The target is the DUF1801 domain-containing protein from unclassified Virgibacillus.

Target sequence: MYGQKTQETDNSVIEFIENGESIERREEAYMLIDVFSEVTGYDPKMWRTGIIGFGKYNYYFPSGHEGEAPLVGFSPRKAKIGLYIEVEDIQCGELLKQLGPYTVGKYCMYINKVEDIHLDTLKAVVKRSVANLQEKHPHGD

Starting binder sequence: SAEMEELLEEFAEIAEGVQSEDQLKEALEDFFRTFAERFGASDEQLERYLEYVELTVKEIAKQPMMPLVATQYPEQVMQEFVAEQAAAQ

Folding the sequences together gives this model.
Amino acid sequence: MYGQKTQETDNSVIEFIENGESIERREEAYMLIDVFSEVTGYDPKMWRTGIIGFGKYNYYFPSGHEGEAPLVGFSPRKAKIGLYIEVEDIQCGELLKQLGPYTVGKYCMYINKVEDIHLDTLKAVVKRSVANLQEKHPHGD
Amino acid sequence: SAEMEELLEEFAEIAEGVQSEDQLKEALEDFFRTFAERFGASDEQLERYLEYVELTVKEIAKQPMMPLVATQYPEQVMQEFVAEQAAAQ
Repeated sequence: MYGQKTQETDNSVIEFIENGESIERREEAYMLIDVFSEVTGYDPKMWRTGIIGFGKYNYYFPSGHEGEAPLVGFSPRKAKIGLYIEVEDIQCGELLKQLGPYTVGKYCMYINKVEDIHLDTLKAVVKRSVANLQEKHPHGD
Repeated sequence: SAEMEELLEEFAEIAEGVQSEDQLKEALEDFFRTFAERFGASDEQLERYLEYVELTVKEIAKQPMMPLVATQYPEQVMQEFVAEQAAAQ
């Protein structure tokens, strides 16, 4: 019974952003919500450790543990913004060359400022990533 | 508890920096050993947690949202520990 959880998650997104450390980072978070929501069709939800996520998929482990995770998301952290976008298997190399300055970790990308990147390119990368993940996880969330 | 949340937050930062399945396994095992020491998990509980790592680490490493999923996994085990301790009271 978790209808209250869903509402708290939505309020938690706004609360998380408004309790952020700088006005610039707050504005950047709202810009990214608009980008991700437009492209994915999902509302933003708050996930563990400061990830604002869109959509969801289910996973199941041999230990018997299971859970949910967002299809895509971002984290508006103090020093940098994490972009949690699965780009393997979608051949985004040419698009990523047009994105602007970013660095890569094994599982996510990092940017310093939203103003430094090309938002239409970001939309294209996110759209392609979500479409690929929805094919692999066809339960429609 | 606030102490458990702090430990999970420390792990989440480590998980974001993981470069390999072996590093993920080591990070998870270190987490559970630290958790058992700080919160008094029994040797049998810790052995089970480490067995769960062996069973799951490869699949966690494959997840699209690996850093988040890697953190959710120890969180679930911690919730099981709390429930087991409450049931033993």

All structures and binding effects described here are predicted by computation, and none has been measured in a laboratory.

## Trial 1: Position 59

What happens when the binder takes the substitution E59->H in helix 3?

Prediction: The modelled interface deteriorates. The binder's E59 lies against the target's F61, whereas histidine rests on neighbouring P62 instead. Binder Y52 also trades target H65 for P62, and binder E16 stops packing against target Y84. Losing the contact with F61 may be part of the cost. The starting design remains the incumbent, the best design so far.

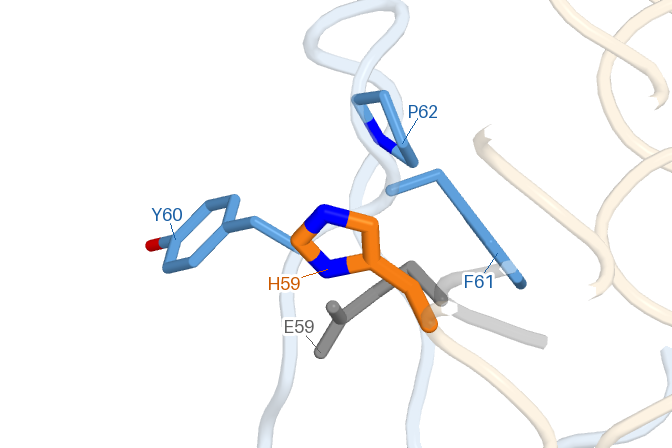
E59->H near target Y60, F61 and P62, with the old side chain gray, the new one orange and target residues blue. Each close-up shows one of several predicted models, with close polar atoms joined by dashes; some don't hold up in repeat predictions, and the text doesn't count them.

## Trial 2: Position 18

How does V18->I, in a binder loop, affect the design?

Prediction: Expected affinity is about the same. Valine only grazes the target's K106 and Y107, and isoleucine does likewise. The extra carbon apparently finds no useful surface to cover, and the incumbent stays.

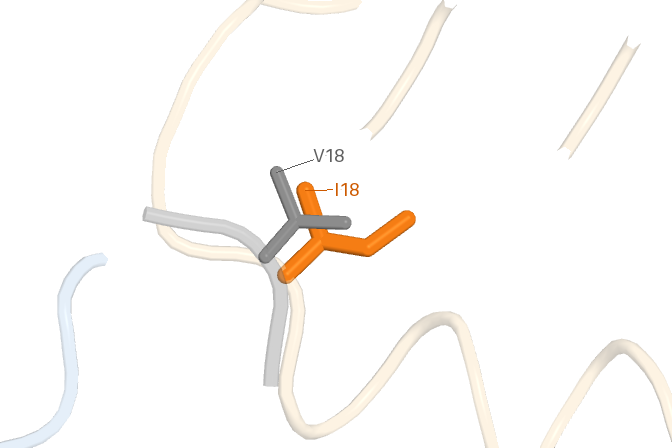
V18->I, with no target residue near enough to be drawn.

## Trial 3: Position 75

What follows from E75->A in the binder's helix 4?

Prediction: This substitution is expected to reduce affinity sharply. Glutamate lies along the target's R48 and forms a salt bridge with it, while alanine scarcely reaches it. Elsewhere, the backbone hydrogen bond between binder A61 and target Y107 disappears. The likely lesson is that R48 needs a partner here with enough length and a polar tip. Glutamate is retained.

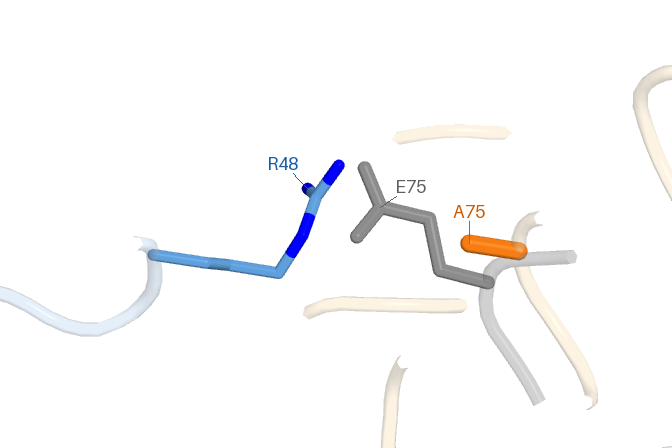
E75->A beside target R48.

## Trial 4: Position 65

How does the binder respond to M65->R, in the loop before helix 4?

Prediction: The modelled interface gets worse. Methionine nestles among the target's Y57, A69, P70 and Y84, with a backbone hydrogen bond to Y57. Arginine gives up these contacts and lies against target Y107, and the binder shifts its pose. Binder E16 also loses its hold on target Y84. A charged group is probably a poor fit for the largely nonpolar site that methionine fills, and the incumbent stands.

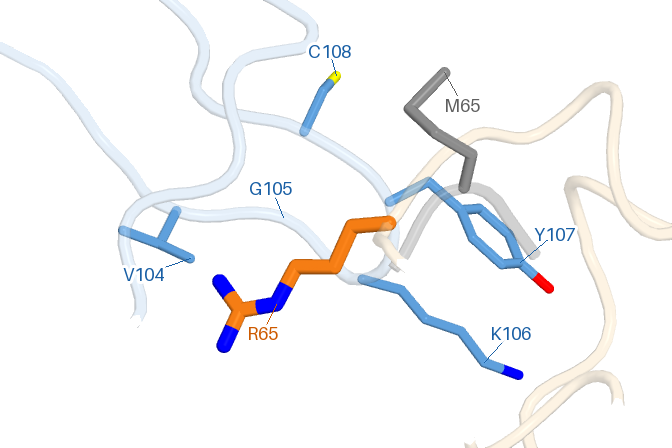
M65->R, with the old binder laid onto the new pose, near target V104, G105, K106, Y107 and C108.

## Trial 5: Position 73

What does Y73->Q do in the binder's helix 4?

Prediction: The modelled interface deteriorates severely. Tyrosine sits against the target's F61 and H65, but with glutamine the binder cannot be placed reliably, so there are no new contacts to interpret. A flexible amide presumably cannot replace the broad face of an aromatic ring here. The substitution is dropped.

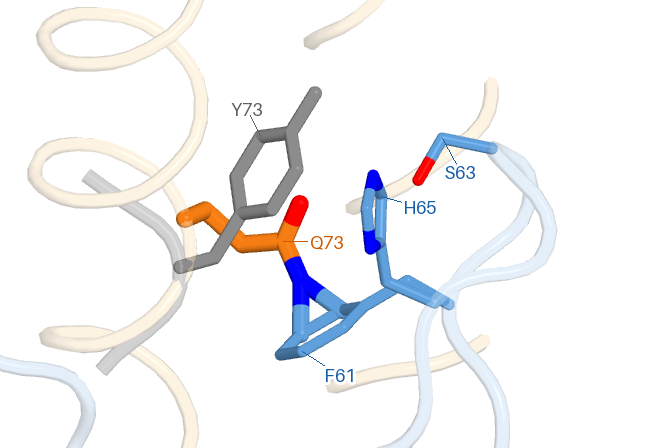
Y73->Q with target F61, S63 and H65.

## Trial 6: Position 73

And what does Y73->F do at the same binder position?

Prediction: The modelled interface improves. Phenylalanine keeps the ring and its contact with the target's H65, although it no longer packs against target F61, and binder E80 stops packing against H65. These contacts do not explain the gain. Taken with the glutamine result, it suggests that the ring matters and the hydroxyl is dispensable, perhaps because a hydroxyl is costly to shield from water. The design with F73 becomes the incumbent.

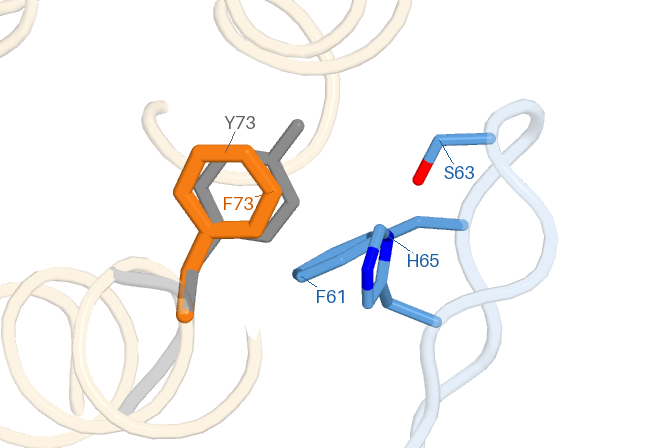
Y73->F with target F61, S63 and H65.

## Trial 7: Position 79

Does Q79->R, further along the binder's helix 4, make a difference?

Prediction: No appreciable change in affinity is expected. Neither glutamine nor arginine keeps a stable contact with the target, so the added positive charge seems to have no partner. The incumbent keeps Q79.

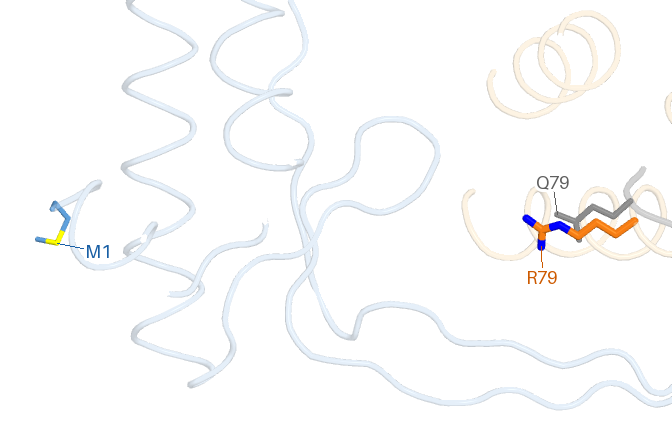
Q79->R with target M1.

## Trial 8: Position 52

What is the effect of Y52->F in the binder's helix 3?

Prediction: The modelled interface holds level. Both rings rest against the target's S63 and H65, which suggests that the hydroxyl adds little. Removing a tyrosine hydroxyl is thus no general recipe for improvement, and Y52 stays.

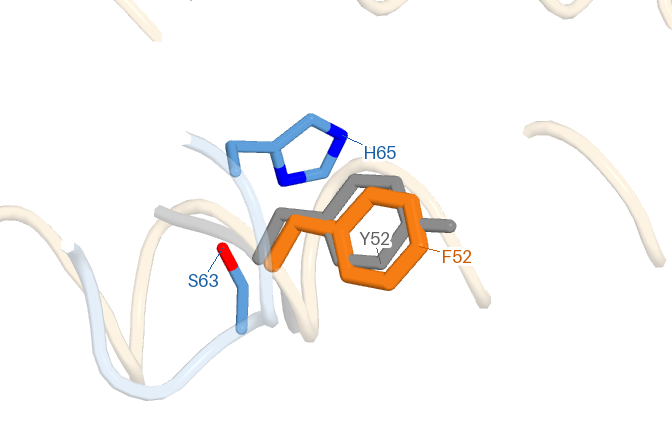
Y52->F beside target S63 and H65.

## Trial 9: Position 75

How does the design fare with E75->Q in the binder?

Prediction: Predicted affinity is essentially unchanged. Glutamate's salt bridge and packing with the target's R48 give way to a hydrogen bond from glutamine to the same residue. Set beside the large loss with alanine, this implies that reaching R48 with a polar group matters more than carrying a negative charge. With no gain on offer, the incumbent keeps E75.

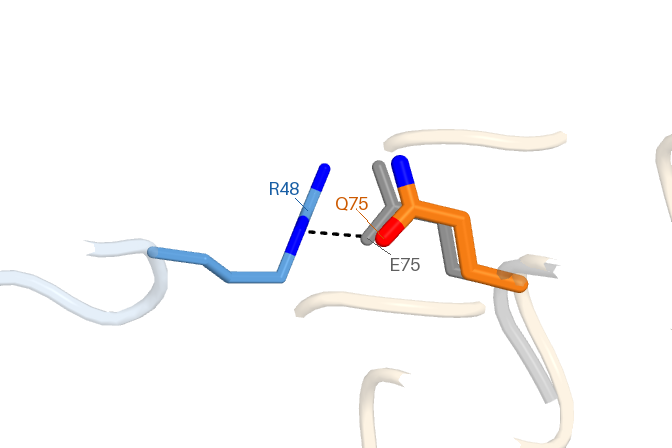
E75->Q beside target R48.

## Trial 10: Position 59

What comes of E59->Y in the binder's helix 3?

Prediction: The modelled interface is about as good as before. Tyrosine preserves glutamate's contact with the target's F61 and extends to P62 as well. Histidine reached P62 but left F61 and fared worse, so F61 looks like the more valuable partner. The substitution is not carried forward.

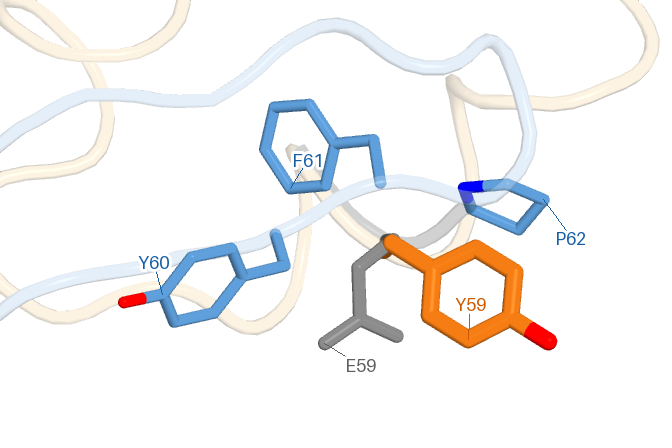
E59->Y near target Y60, F61 and P62.

## Trial 11: Position 56

What happens with T56->N, also in the binder's helix 3?

Prediction: The substitution is expected to enhance affinity. In the incumbent, threonine lies against the target's F61 and hydrogen-bonds to S63. Asparagine keeps both interactions and adds a hydrogen bond to the backbone of S63. Its amide reaches further than threonine's hydroxyl and can both donate and accept hydrogen bonds, which plausibly suits this target loop. Binder E80 also regains its packing against target H65, while binder L68 loses touch with target A69. The new incumbent carries N56 and F73.

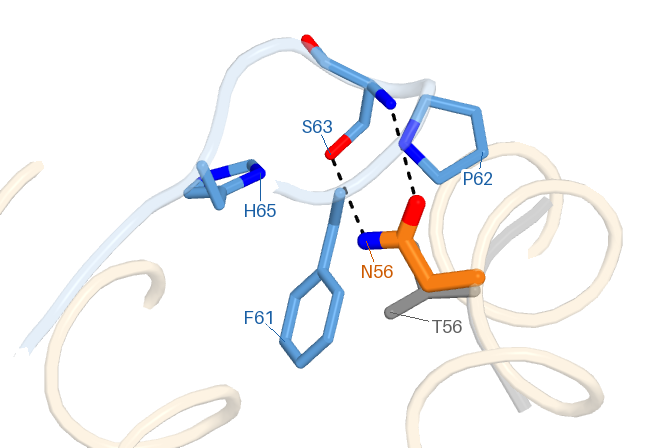
T56->N with target F61, P62, S63 and H65.

## Trial 12: Position 5

How does E5->Q in the binder's helix 1 compare?

Prediction: Expected affinity hardly moves. The salt bridge to the target's R48 becomes a hydrogen bond, much as at binder position 75. A neutral polar partner appears sufficient here, at least while binder E75 still supplies a negative charge. The incumbent keeps E5.

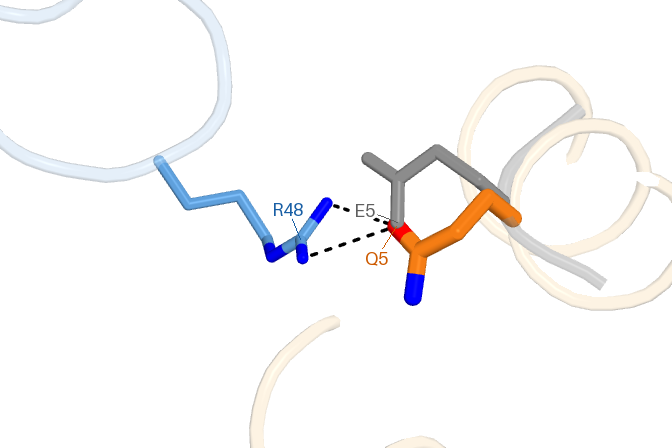
E5->Q beside target R48.

## Trial 13: Position 60

What does I60->W do in the binder's helix 3?

Prediction: A large deterioration of the modelled interface follows. Isoleucine rests on the target's F61. Tryptophan does too, and also packs against and hydrogen-bonds to target H65. However, binder P64 loses its backbone hydrogen bond and packing with target Y57, and binder M65 trades target I51 for A69. The bulky ring may disturb how the following binder loop sits, outweighing its local gains. I60 is retained.

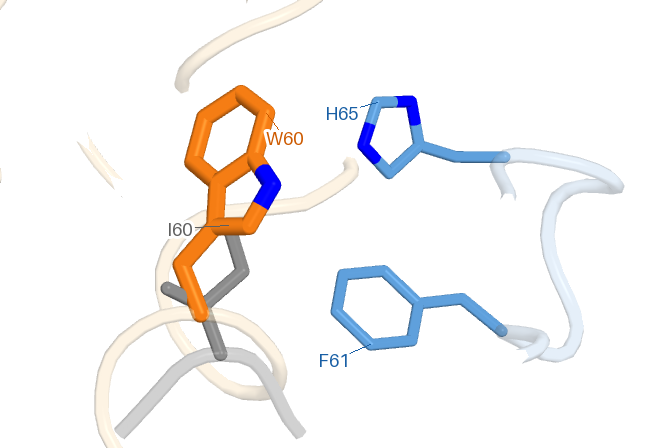
I60->W beside target F61 and H65.

## Trial 14: Position 56

What is the result of N56->M in the binder?

Prediction: Affinity is expected to fall steeply. Methionine touches the target's F61, S63 and H65, but it cannot reproduce asparagine's hydrogen bonds to S63. The backbone hydrogen bond from binder P64 to target Y57 also goes, as does the contact of binder V77 with target H65. This site seems to call for a compact polar side chain more than for added nonpolar surface. The incumbent is unchanged.

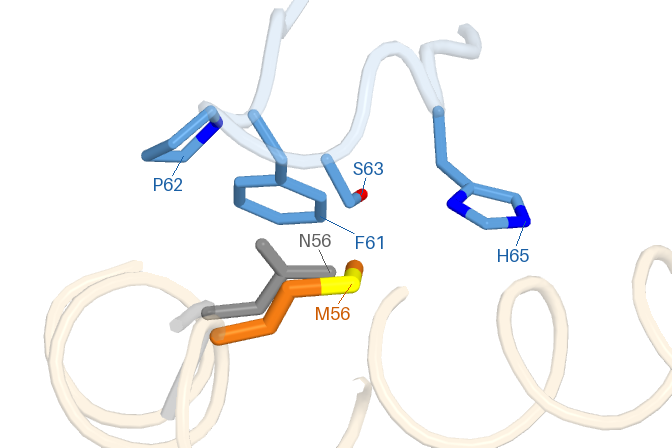
N56->M with target F61, P62, S63 and H65.

## Trial 15: Position 56

And how does N56->D fare at that binder position?

Prediction: The modelled interface comes out about even. Aspartate is close to asparagine in shape, and it keeps the contact with the target's F61 and the hydrogen bonds to S63, including the one to its backbone. Binder F73 and V77 lose contact with target H65, and the bond from binder P64 to target Y57 disappears, as it did with methionine. That last loss alone is therefore unlikely to explain methionine's result, and bonding to S63 better separates the two. N56 stays.

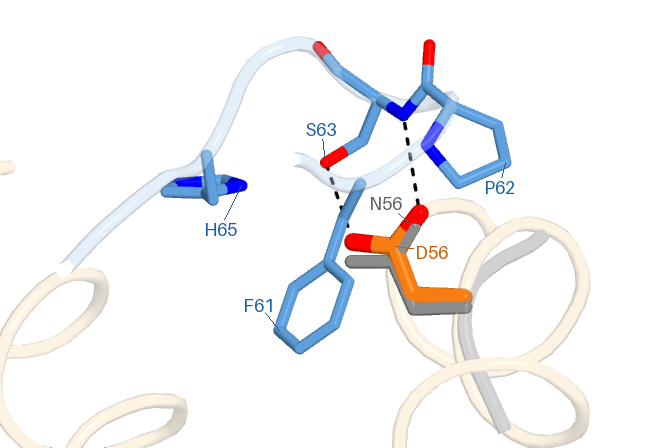
N56->D with target F61, P62, S63 and H65.

## Trial 16: Position 61

What follows from A61->W in the binder's helix 3?

Prediction: The substitution is expected to reduce affinity. Alanine makes a backbone hydrogen bond with the target's Y107, which tryptophan replaces with packing against K106 and Y107. Binder E16 also loses its hydrogen bonds to target Y84 and Y110, along with its packing on Y84. The large ring may prevent the close approach these polar contacts need. The incumbent keeps A61.

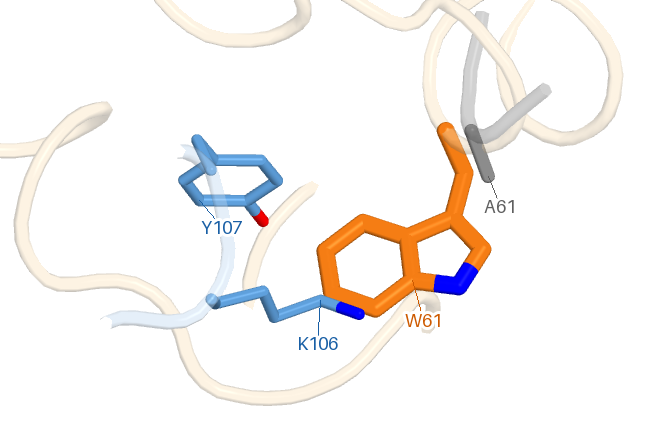
A61->W beside target K106 and Y107.

## The resulting design

The best design carries Y73->F and T56->N. Its modelled interface is confidently predicted and far better than that of the starting binder.

Final binder sequence: SAEMEELLEEFAEIAEGVQSEDQLKEALEDFFRTFAERFGASDEQLERYLEYVELNVKEIAKQPMMPLVATQFPEQVMQEFVAEQAAAQ

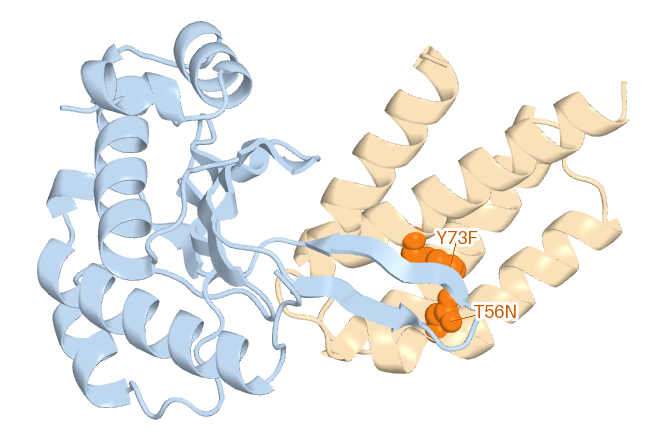
The whole final complex, with the target pale blue, the binder pale orange and the side chains that differ from the start as orange spheres.

## What this target wants

Around the target's F61, S63 and H65, the predictions favor a compact polar residue at binder position 56, asparagine or aspartate, that can bond to the backbone of S63. They favor an aromatic ring at binder position 73, with phenylalanine ahead of tyrosine. Either ring serves at 52, and glutamate or tyrosine at 59 maintains contact with target F61.

The target's R48 is best met by long polar side chains at binder positions 5 and 75. Glutamine can stand in for glutamate at either, though the two substitutions are untested together. Methionine at binder position 65 suits the largely nonpolar site around target P70 and Y84. Binder E16, which bonds to target R77, Y84 and Y110, and the packing of binder L68 and V69 also feature in the modelled interface, but no trial tests them directly.

The predictions disfavor tryptophan at binder positions 60 and 61, methionine at 56, histidine at 59, arginine at 65, glutamine at 73 and alanine at 75. The substitutions tried at the peripheral binder positions 18 and 79 make little difference. Overall, the models favor side chains that fit the existing space and preserve the surrounding hydrogen bonds over those that simply touch more of the target.